The target was a DUF86 domain-containing protein from Eggerthellaceae.

Target sequence: MSALSTRDASILEGIVSNCNSIEDRIERHRVDRTVFIKQADLREMLLFPLIQIGELANHLSEQALATYDDIPWSDIVGMRHMIVHGYGTIDTTWAWTTIAQDVPELKRLCSSILEGR

Starting nanobody, numbered sequentially along the chain: QVQLVESGGGLVQAGDSLRLSCAASGLTIRKYALGWFRQAPGREREFVASISPLGGTLYGTDSVKGRFAISRDNAKNTMYLQMNSLKPEDTAVYYCAASKNSYDYDEYDYWGQGTQVTVSS

Predicted structure:
């Protein structure tokens, strides 16, 4: 309960907001795996909020990282580095799996933390 | 030291099911990307399935996706591959693997020794 600072809660809210943006954009633009792989414009509009999620996770306090260590925070931060550094070589199938399957689970986990505060 | 050990292989008939297990020691699978690969005689090792730390799954072909299911049990430090509707072309040595970097899916750092699956017609 008291382990979550106001700043960390704001960061988690930002992560959830970006997850919501991804899900909304997928629905509105009817993005599936094939569209994501073939259409760079639609791919980029989903990758940007994913970069934001990694950036936000990078600013979580050590206390938050330790308390909620069932979430792979270091991998989430590393995801941003892979997208930004290796954009031209990013595997679009892997990226789609992350967006379509991991983002909803990350949203669920972060929302659960926020609800329990 | 890190060790991955596959089990559950064997000889089965076409149409049967098998569940492969991959027990890990020396690492905690919870934060690793995990995968299954297979290699038939005279062929290159091929990707079968992977699962991310958050549970996202990827399958090598649509045929595998419709028949195989990868899963993980972090409490038992074990990964599974449920193989249904087996076909003779699924005959291979199956390997489990783990990657330290969950976003580098082509580079698995730890590999098991393999378990044989043979599907007779």
């Amino acid at each position: 309960m008291s382990a979550l600072s106001t700043r960390d809660a704001s960061i988690l809210e930002g992560i959830v907001s970006n997850c919501n943006s991804i899900e909304d954009r997928i629905e509105r633009h009817r993005v599936d795996r094939t569209v994501f792989i073939k259409q760079a414009d639609l791919r980029e509009m989903l990758l940007f909020p994913l970069i934001q999620i990694g950036e936000l996770a990078n600013h979580l306090s050590e206390q938050a990282l330790a308390t909620y260590d069932d979430i792979p925070w270091s991998d989430i931060v590393g995801m941003r580095h892979m997208i930004v550094h290796g954009y031209g070589t990013i595997d679009t199938t892997w990226a789609w799996t992350t967006i379509a399957q991991d983002v909803p689970e990350l949203k669920r986990l972060c929302s659960s933390i926020l609800e329990g505060r | 030291q890190v060790q991955l050990v596959e089990s559950g292989g064997g000889l089965v008939q076409a149409g049967d099911s098998l569940r492969l297990s991959c027990a890990a020691s020396g690492l905690t699978i919870r934060k690793y990307a995990l995968g299954w690969f297979r290699q038939a005689p005279g062929r290159e090792r091929e990707f079968v399935a992977s699962i991310s730390p958050l549970g996202g799954t990827l399958y090598g072909t649509d045929s595998v996706k419709g028949r195989f299911a990868i899963s993980r049990d972090n409490a038992k430090n074990t990964m599974y591959l449920q193989m249904n509707s087996l076909k003779p072309e699924d005959t291979a040595v199956y390997y489990c693997a783990a990657s330290k970097n969950s976003y580098d899916y082509d580079e698995y750092d730890y590999w098991g020794q393999g378990t044989q699956v043979t599907v007779s017609s």

Every structure and binding outcome described here came from computation rather than measurement.

In the first round, the binder carrying Arg30Tyr and Leu54Glu was predicted to attach far less firmly. In CDR1, Arg30 had hydrogen-bonded to the backbone of target Asp69 and rested against Asp70. In CDR2, Leu54 had nestled against target Pro72, Asp102 and Glu105. The variant found no reliable pose. Losing a positive charge and adding a negative one plausibly suited this acidic surface poorly, although the two effects could not be separated.

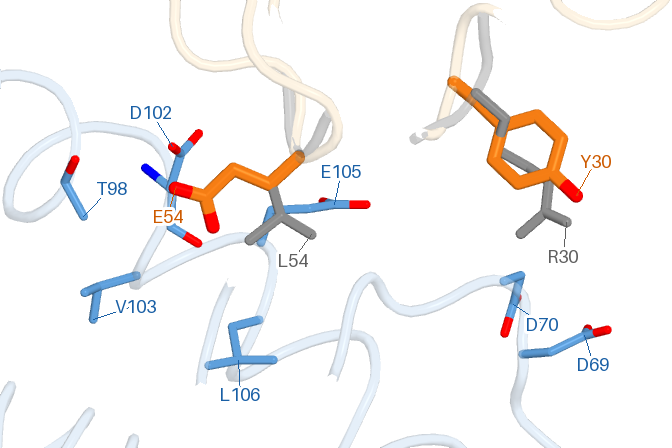
Arg30Tyr and Leu54Glu overlaid on the earlier pose near target Asp69, Asp70, Asp102 and Glu105, with old side chains gray, new ones orange and target residues blue. Throughout, dashed lines are the polar contacts of just the one model drawn; the description keeps to bonds found in a majority of the models.

Under the Gly55His variant, the modelled interaction was strongly disfavoured. This CDR2 glycine had only grazed target Gln101 and Asp102, yet histidine left the binding position uncertain. Perhaps the loop needed glycine's backbone freedom, or had no room for a ring.

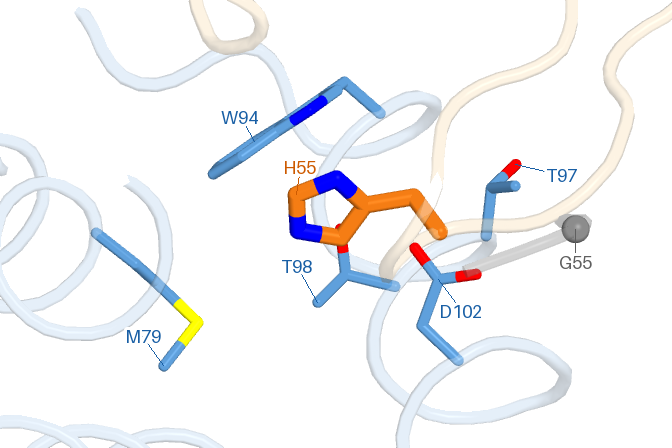
Gly55His overlaid on the earlier pose, near target Trp94, Thr98 and Asp102.

The predicted consequence of Arg30His with Leu54Gln was greatly weakened binding. The same binder contacts were at stake as in the first round, and again no dependable pose emerged. No acid had been added this time, which suggested that losing arginine's reach, leucine's hydrophobic surface, or both was damaging enough.

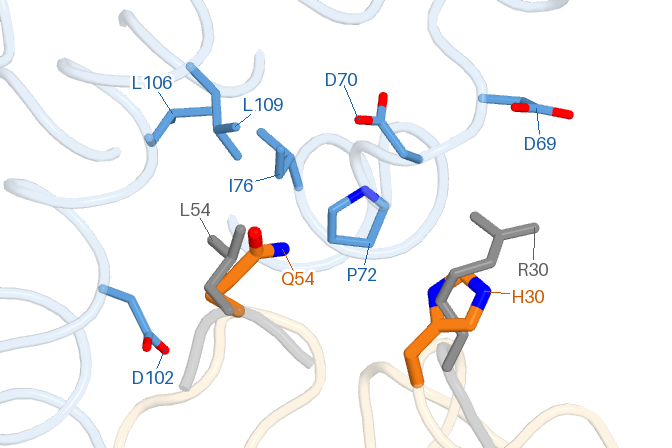
Arg30His and Leu54Gln overlaid on the earlier pose, near target Asp69, Asp70, Pro72 and Asp102.

With Pro53Arg, the binder was expected to hold about as firmly as before. The CDR2 proline had lain against target Pro72, whereas arginine formed a salt bridge with target Asp75, and the pose shifted. Binder Ser50 and Ser52 picked up contacts with target Gln101, and binder Leu54 reached target Leu106. However, binder Gly56 and Thr57 lost their backbone hydrogen bonds to target Asp102 and Gln101. Gains and losses apparently cancelled, and the starting design remained the current lead.

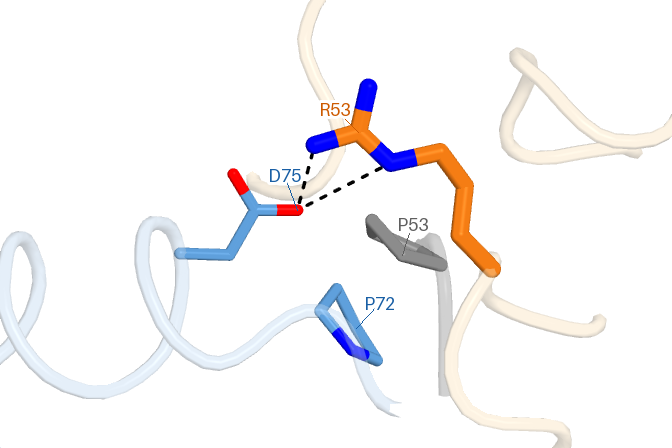
Pro53Arg with target Pro72 and Asp75.

Pairing Ser52Gly with Thr57Ser left the computed interaction heavily disfavoured. In CDR2, Ser52 had hydrogen-bonded to target Asp102, while Thr57 had bonded to target Gln101 through both backbone and side chain. With the hydroxyl gone from one and the methyl from the other, no convincing pose remained, and either loss could have contributed.

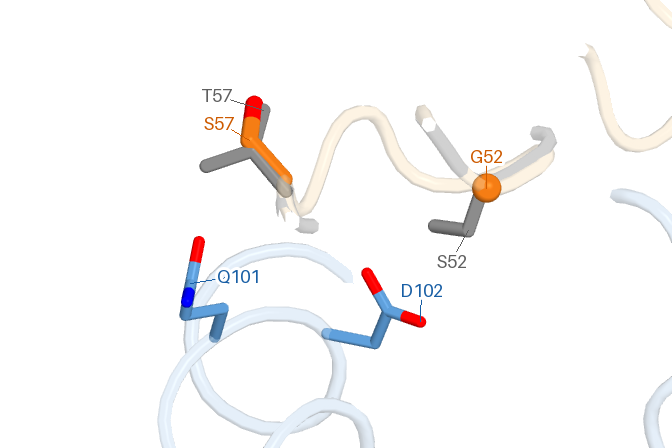
Ser52Gly and Thr57Ser overlaid on the earlier pose, beside target Gln101 and Asp102.

The result of Ser52His with Thr57Gln was weaker predicted binding. Histidine merely brushed target Asp75 and Asp102, without serine's hydrogen bond. Glutamine kept the backbone bond to target Gln101 but not the side-chain one, and binder Arg30 lost its bond to target Asp69. The larger polar residues seemed unable to reproduce the geometry of the small hydroxyl-bearing ones.

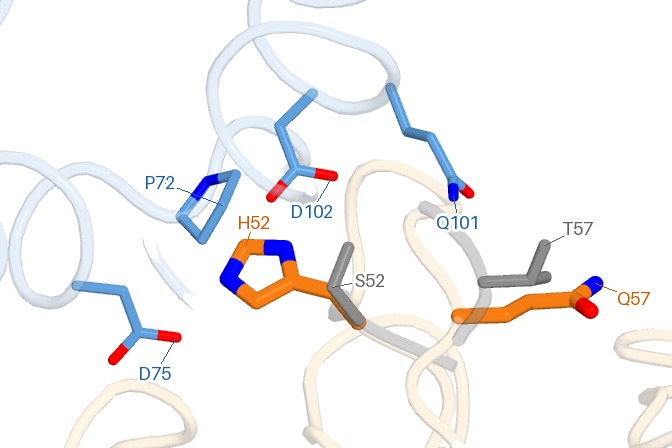
Ser52His and Thr57Gln with target Asp75, Gln101 and Asp102.

Carrying Ser52His alone, the binder was predicted to grip much less firmly. Serine's bond to target Asp102 gave way to no trustworthy pose at all, probably because the ring fitted badly there. Thr57Gln had apparently softened the damage in the previous round, for reasons the contacts did not reveal.

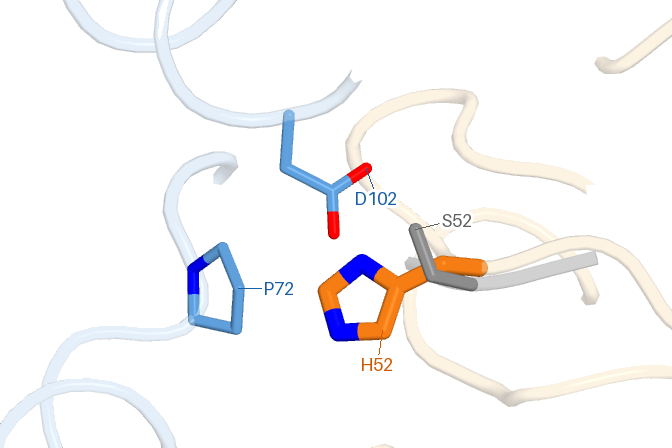
Ser52His beside target Pro72 and Asp102.

Under Lys31Asn and Ser52Tyr, association was computed to be far less favourable. Lys31, in CDR1, had hydrogen-bonded to the backbone of target Asp69, and asparagine was shorter and uncharged. Tyrosine put another ring where serine had met target Asp102. The variant could not be placed with confidence, consistent with crowding at position 52, though the lysine change may also have mattered.

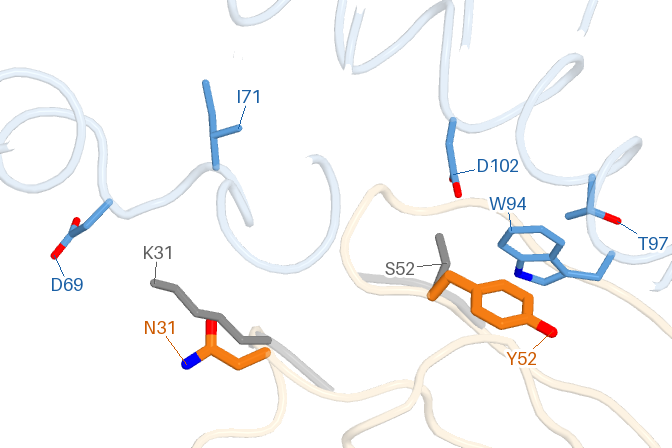
Lys31Asn and Ser52Tyr overlaid on the earlier pose, near target Asp69, Trp94 and Asp102.

The predicted consequence of Tyr105Arg was strengthened binding. This CDR3 tyrosine had leaned on target Asp91 and Trp94. Arginine made only slight contact with Asp91, while binder Tyr103 gained packing against target Gly78. A positive charge near the aspartate, together with a better-seated Tyr103, may have outweighed the lost aromatic contact. This variant became the current lead.

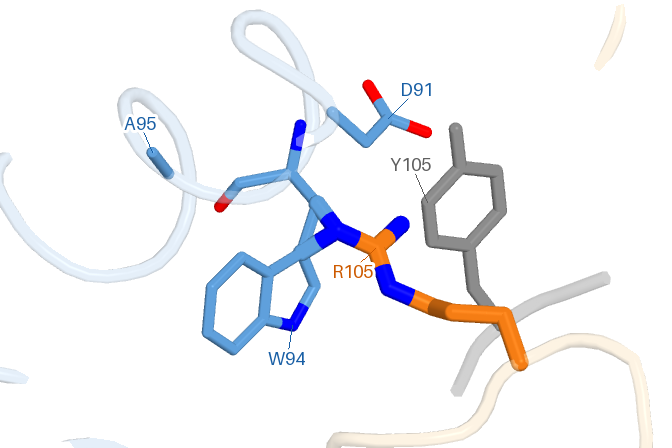
Tyr105Arg with target Asp91, Trp94 and Ala95.

With Lys31Arg added, the binder was expected to attach less firmly than the current lead. Lysine had both packed against target Asp69 and bonded to its backbone, but arginine only skimmed target Asp69 and Asp75. Since the charge was unchanged, the shape of the side chain seemed to matter.

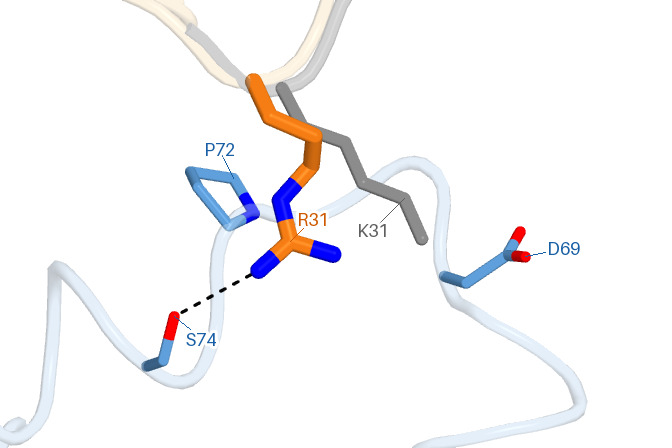
Lys31Arg near target Asp69, Pro72 and Ser74.

When Pro53Arg was tried on the current lead, the modelled interaction was sharply disfavoured. Proline's contact with target Pro72 was given up, and this time no credible pose took its place. The contacts did not explain why a change tolerated beside binder Tyr105 fared so differently beside Arg105, but its effect evidently depended on the rest of the binder.

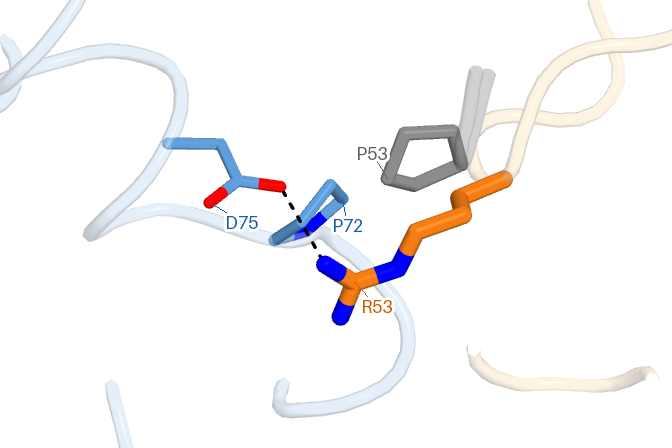
Pro53Arg near target Pro72 and Asp75.

The outcome of Leu54Gln on its own was much weaker predicted binding. Leucine had sat against target Pro72, Asp102 and Glu105, and glutamine left the pose unresolved. Even between acidic residues, this position appeared to need a nonpolar side chain, probably to cover the proline and the carbon portions of its neighbours.

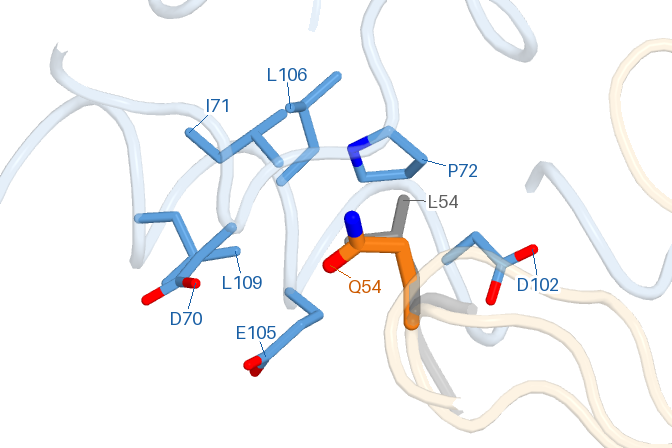
Leu54Gln overlaid on the earlier pose, among target Pro72, Asp102, Glu105 and Leu106.

Carrying Ser52Thr and Lys100Glu, the binder was predicted to hold less tightly. Threonine preserved the hydrogen bond to target Asp102 and added packing against it. In CDR3, glutamate lay at the fringe of target Asp75, as lysine had. Placing like charges near each other was a plausible cost, though this pair alone could not establish that.

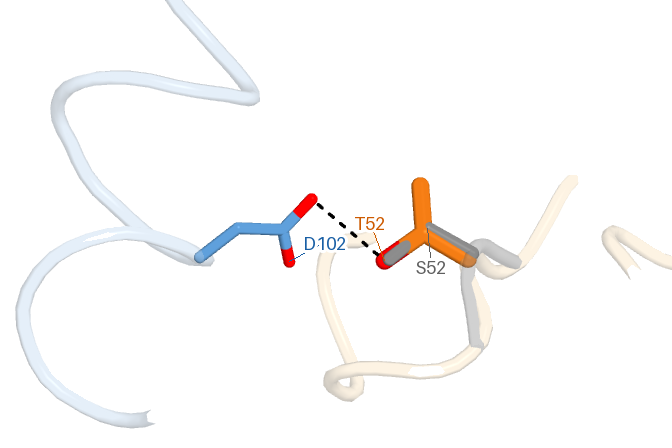
Ser52Thr beside target Asp102.

Under Lys31Arg with Ser52Thr, the computed interaction was disfavoured. Threonine again bonded to and rested on target Asp102, while arginine again gave up lysine's hold on target Asp69. The result resembled that of Lys31Arg alone, suggesting that threonine was tolerated but could not make up the loss.

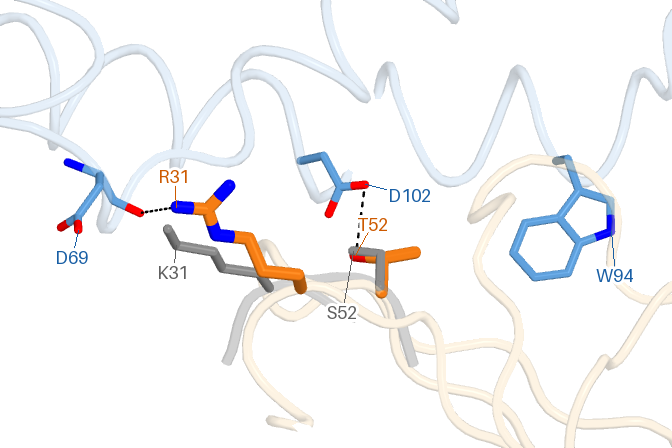
Lys31Arg and Ser52Thr with target Asp69, Trp94 and Asp102.

The expected consequence of Ser52Arg with Leu54Phe was severely weakened binding. Both original residues had touched target Asp102, and their bulkier replacements yielded no reliable pose. Arginine offered a complementary charge and phenylalanine remained hydrophobic, so poor fit at one or both positions was the likelier explanation.

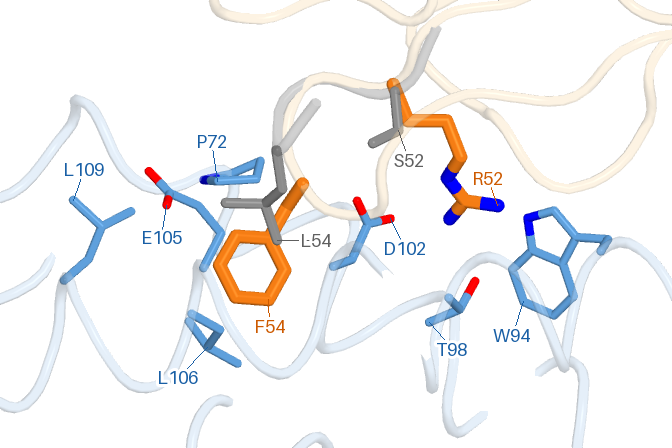
Ser52Arg and Leu54Phe overlaid on the earlier pose, near target Pro72, Asp102 and Glu105.

With Lys100Glu alone, the binder was predicted to attach far less firmly. Lysine's glancing contact with target Asp75 disappeared, and binder Tyr103 lost its packing on target Gly78. Repulsion from the acidic surface may have unsettled CDR3. The milder loss when Ser52Thr was also present hinted that threonine had partly compensated.

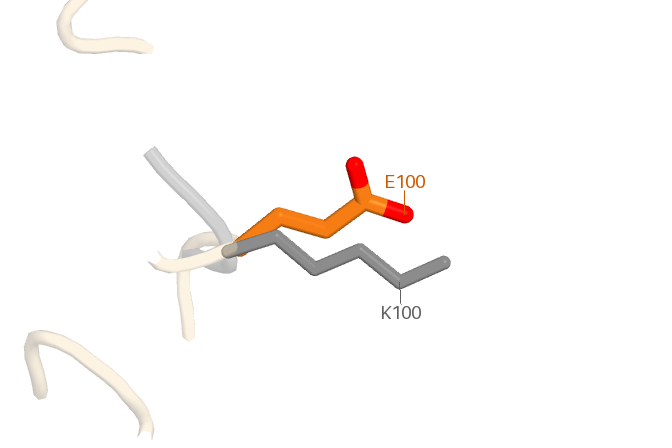
Lys100Glu, with the old binder overlaid on the new pose and no target residue close enough to draw.

Under Tyr32Phe with Glu107Tyr, the modelled interaction was favoured. Neither position 32 in CDR1 nor position 107 in CDR3 touched the target consistently, before or after, so the contacts offered no explanation. Removing a negative charge or adjusting how the loops were supported might have helped, but neither change was tested alone. Both joined Tyr105Arg in the current lead.

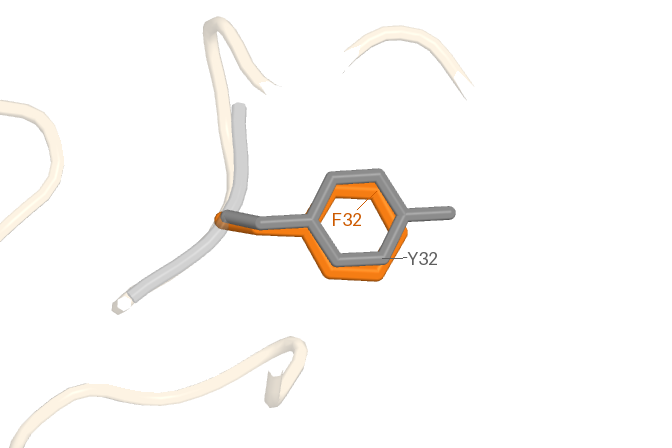
Tyr32Phe, with no target residue close enough to draw.

The predicted effect of Leu58Phe was weakened binding. This CDR2 leucine had pressed against target Thr93 and Trp94, whereas phenylalanine kept only Thr93. The flat, rigid ring apparently fitted beside the tryptophan less well than the branched chain.

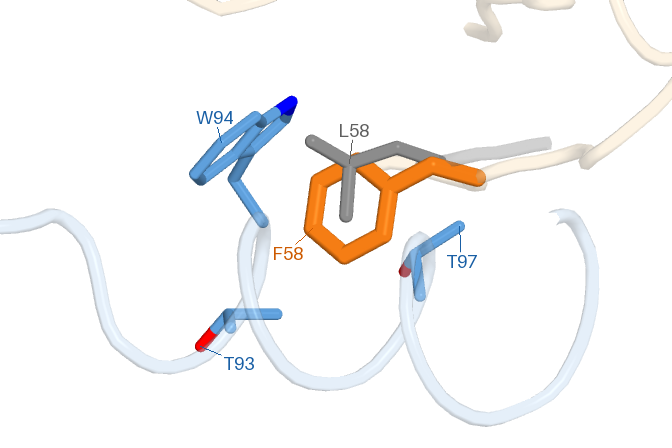
Leu58Phe with target Thr93, Trp94 and Thr97.

Carrying Arg30Leu and Ser102Ile, the binder was expected to hold much less firmly. Leucine retained arginine's packing on target Asp70, though without the charge. In CDR3, Ser102 had bonded to target Asp75 through both hydroxyl and backbone. Isoleucine merely rested against Asp75, keeping only the backbone bond to target Trp94, and binder Tyr103 lost contact with Asp75 too. The lost polar bonds seemed a likely cost, although the changes were not separated.

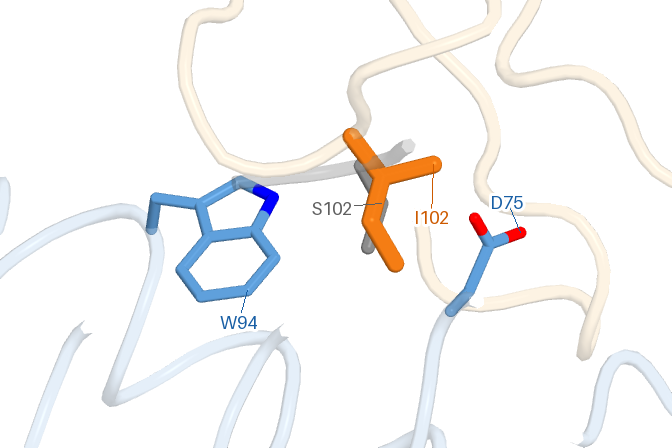
Ser102Ile with target Asp75 and Trp94.

The best design overall therefore carried Tyr32Phe, Tyr105Arg and Glu107Tyr. It was predicted to bind far better than the starting nanobody, with a confidently modelled interface in which binder Arg105 now formed a salt bridge with target Asp91.

Final sequence: QVQLVESGGGLVQAGDSLRLSCAASGLTIRKFALGWFRQAPGREREFVASISPLGGTLYGTDSVKGRFAISRDNAKNTMYLQMNSLKPEDTAVYYCAASKNSYDRDYYDYWGQGTQVTVSS

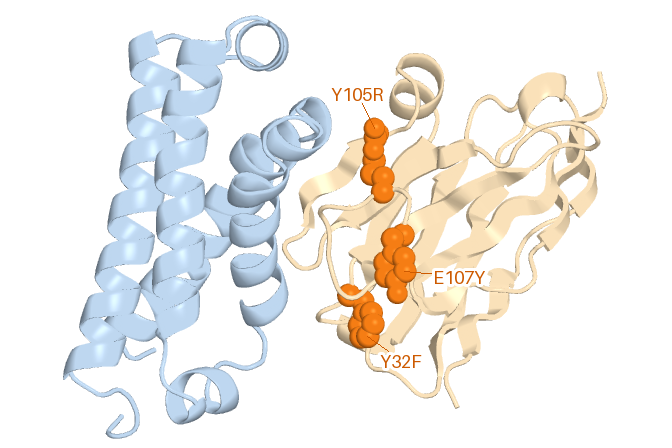
The whole final complex, with the target pale blue, the binder pale orange and the side chains that differ from the start as orange spheres.

For this target, the predictions favoured a binder that met an acidic surface with well-placed positive charges, small hydroxyls and closely fitting nonpolar groups. In CDR1, that meant Lys31 at the backbone of target Asp69, with Arg30 alongside target Asp70. In CDR2, it meant a small hydroxyl at position 52 for target Asp102, glycine at 55, and Gly56 and Thr57 bonding to target Asp102 and Gln101. Binder Pro53 and Leu54 covered target Pro72, while Leu58 lay against target Thr93 and Trp94. In CDR3, the preferred arrangement had Ser102 bonding to target Asp75, the ring of Tyr103 spread across target Asp75, Gly78, Met79, Met82 and Trp94, and arginine at 105 facing target Asp91. Phe32 and Tyr107 were favoured as a pair, without direct contact.

The predictions argued against bulky side chains at binder positions 52 and 55, a polar residue at 54, phenylalanine at 58 and an acid at 100. Nor did they favour arginine wherever an acid lay nearby: it helped at 105, fell short of lysine at 31 and was at best neutral at 53, so charge appeared useful only where the shape also fitted.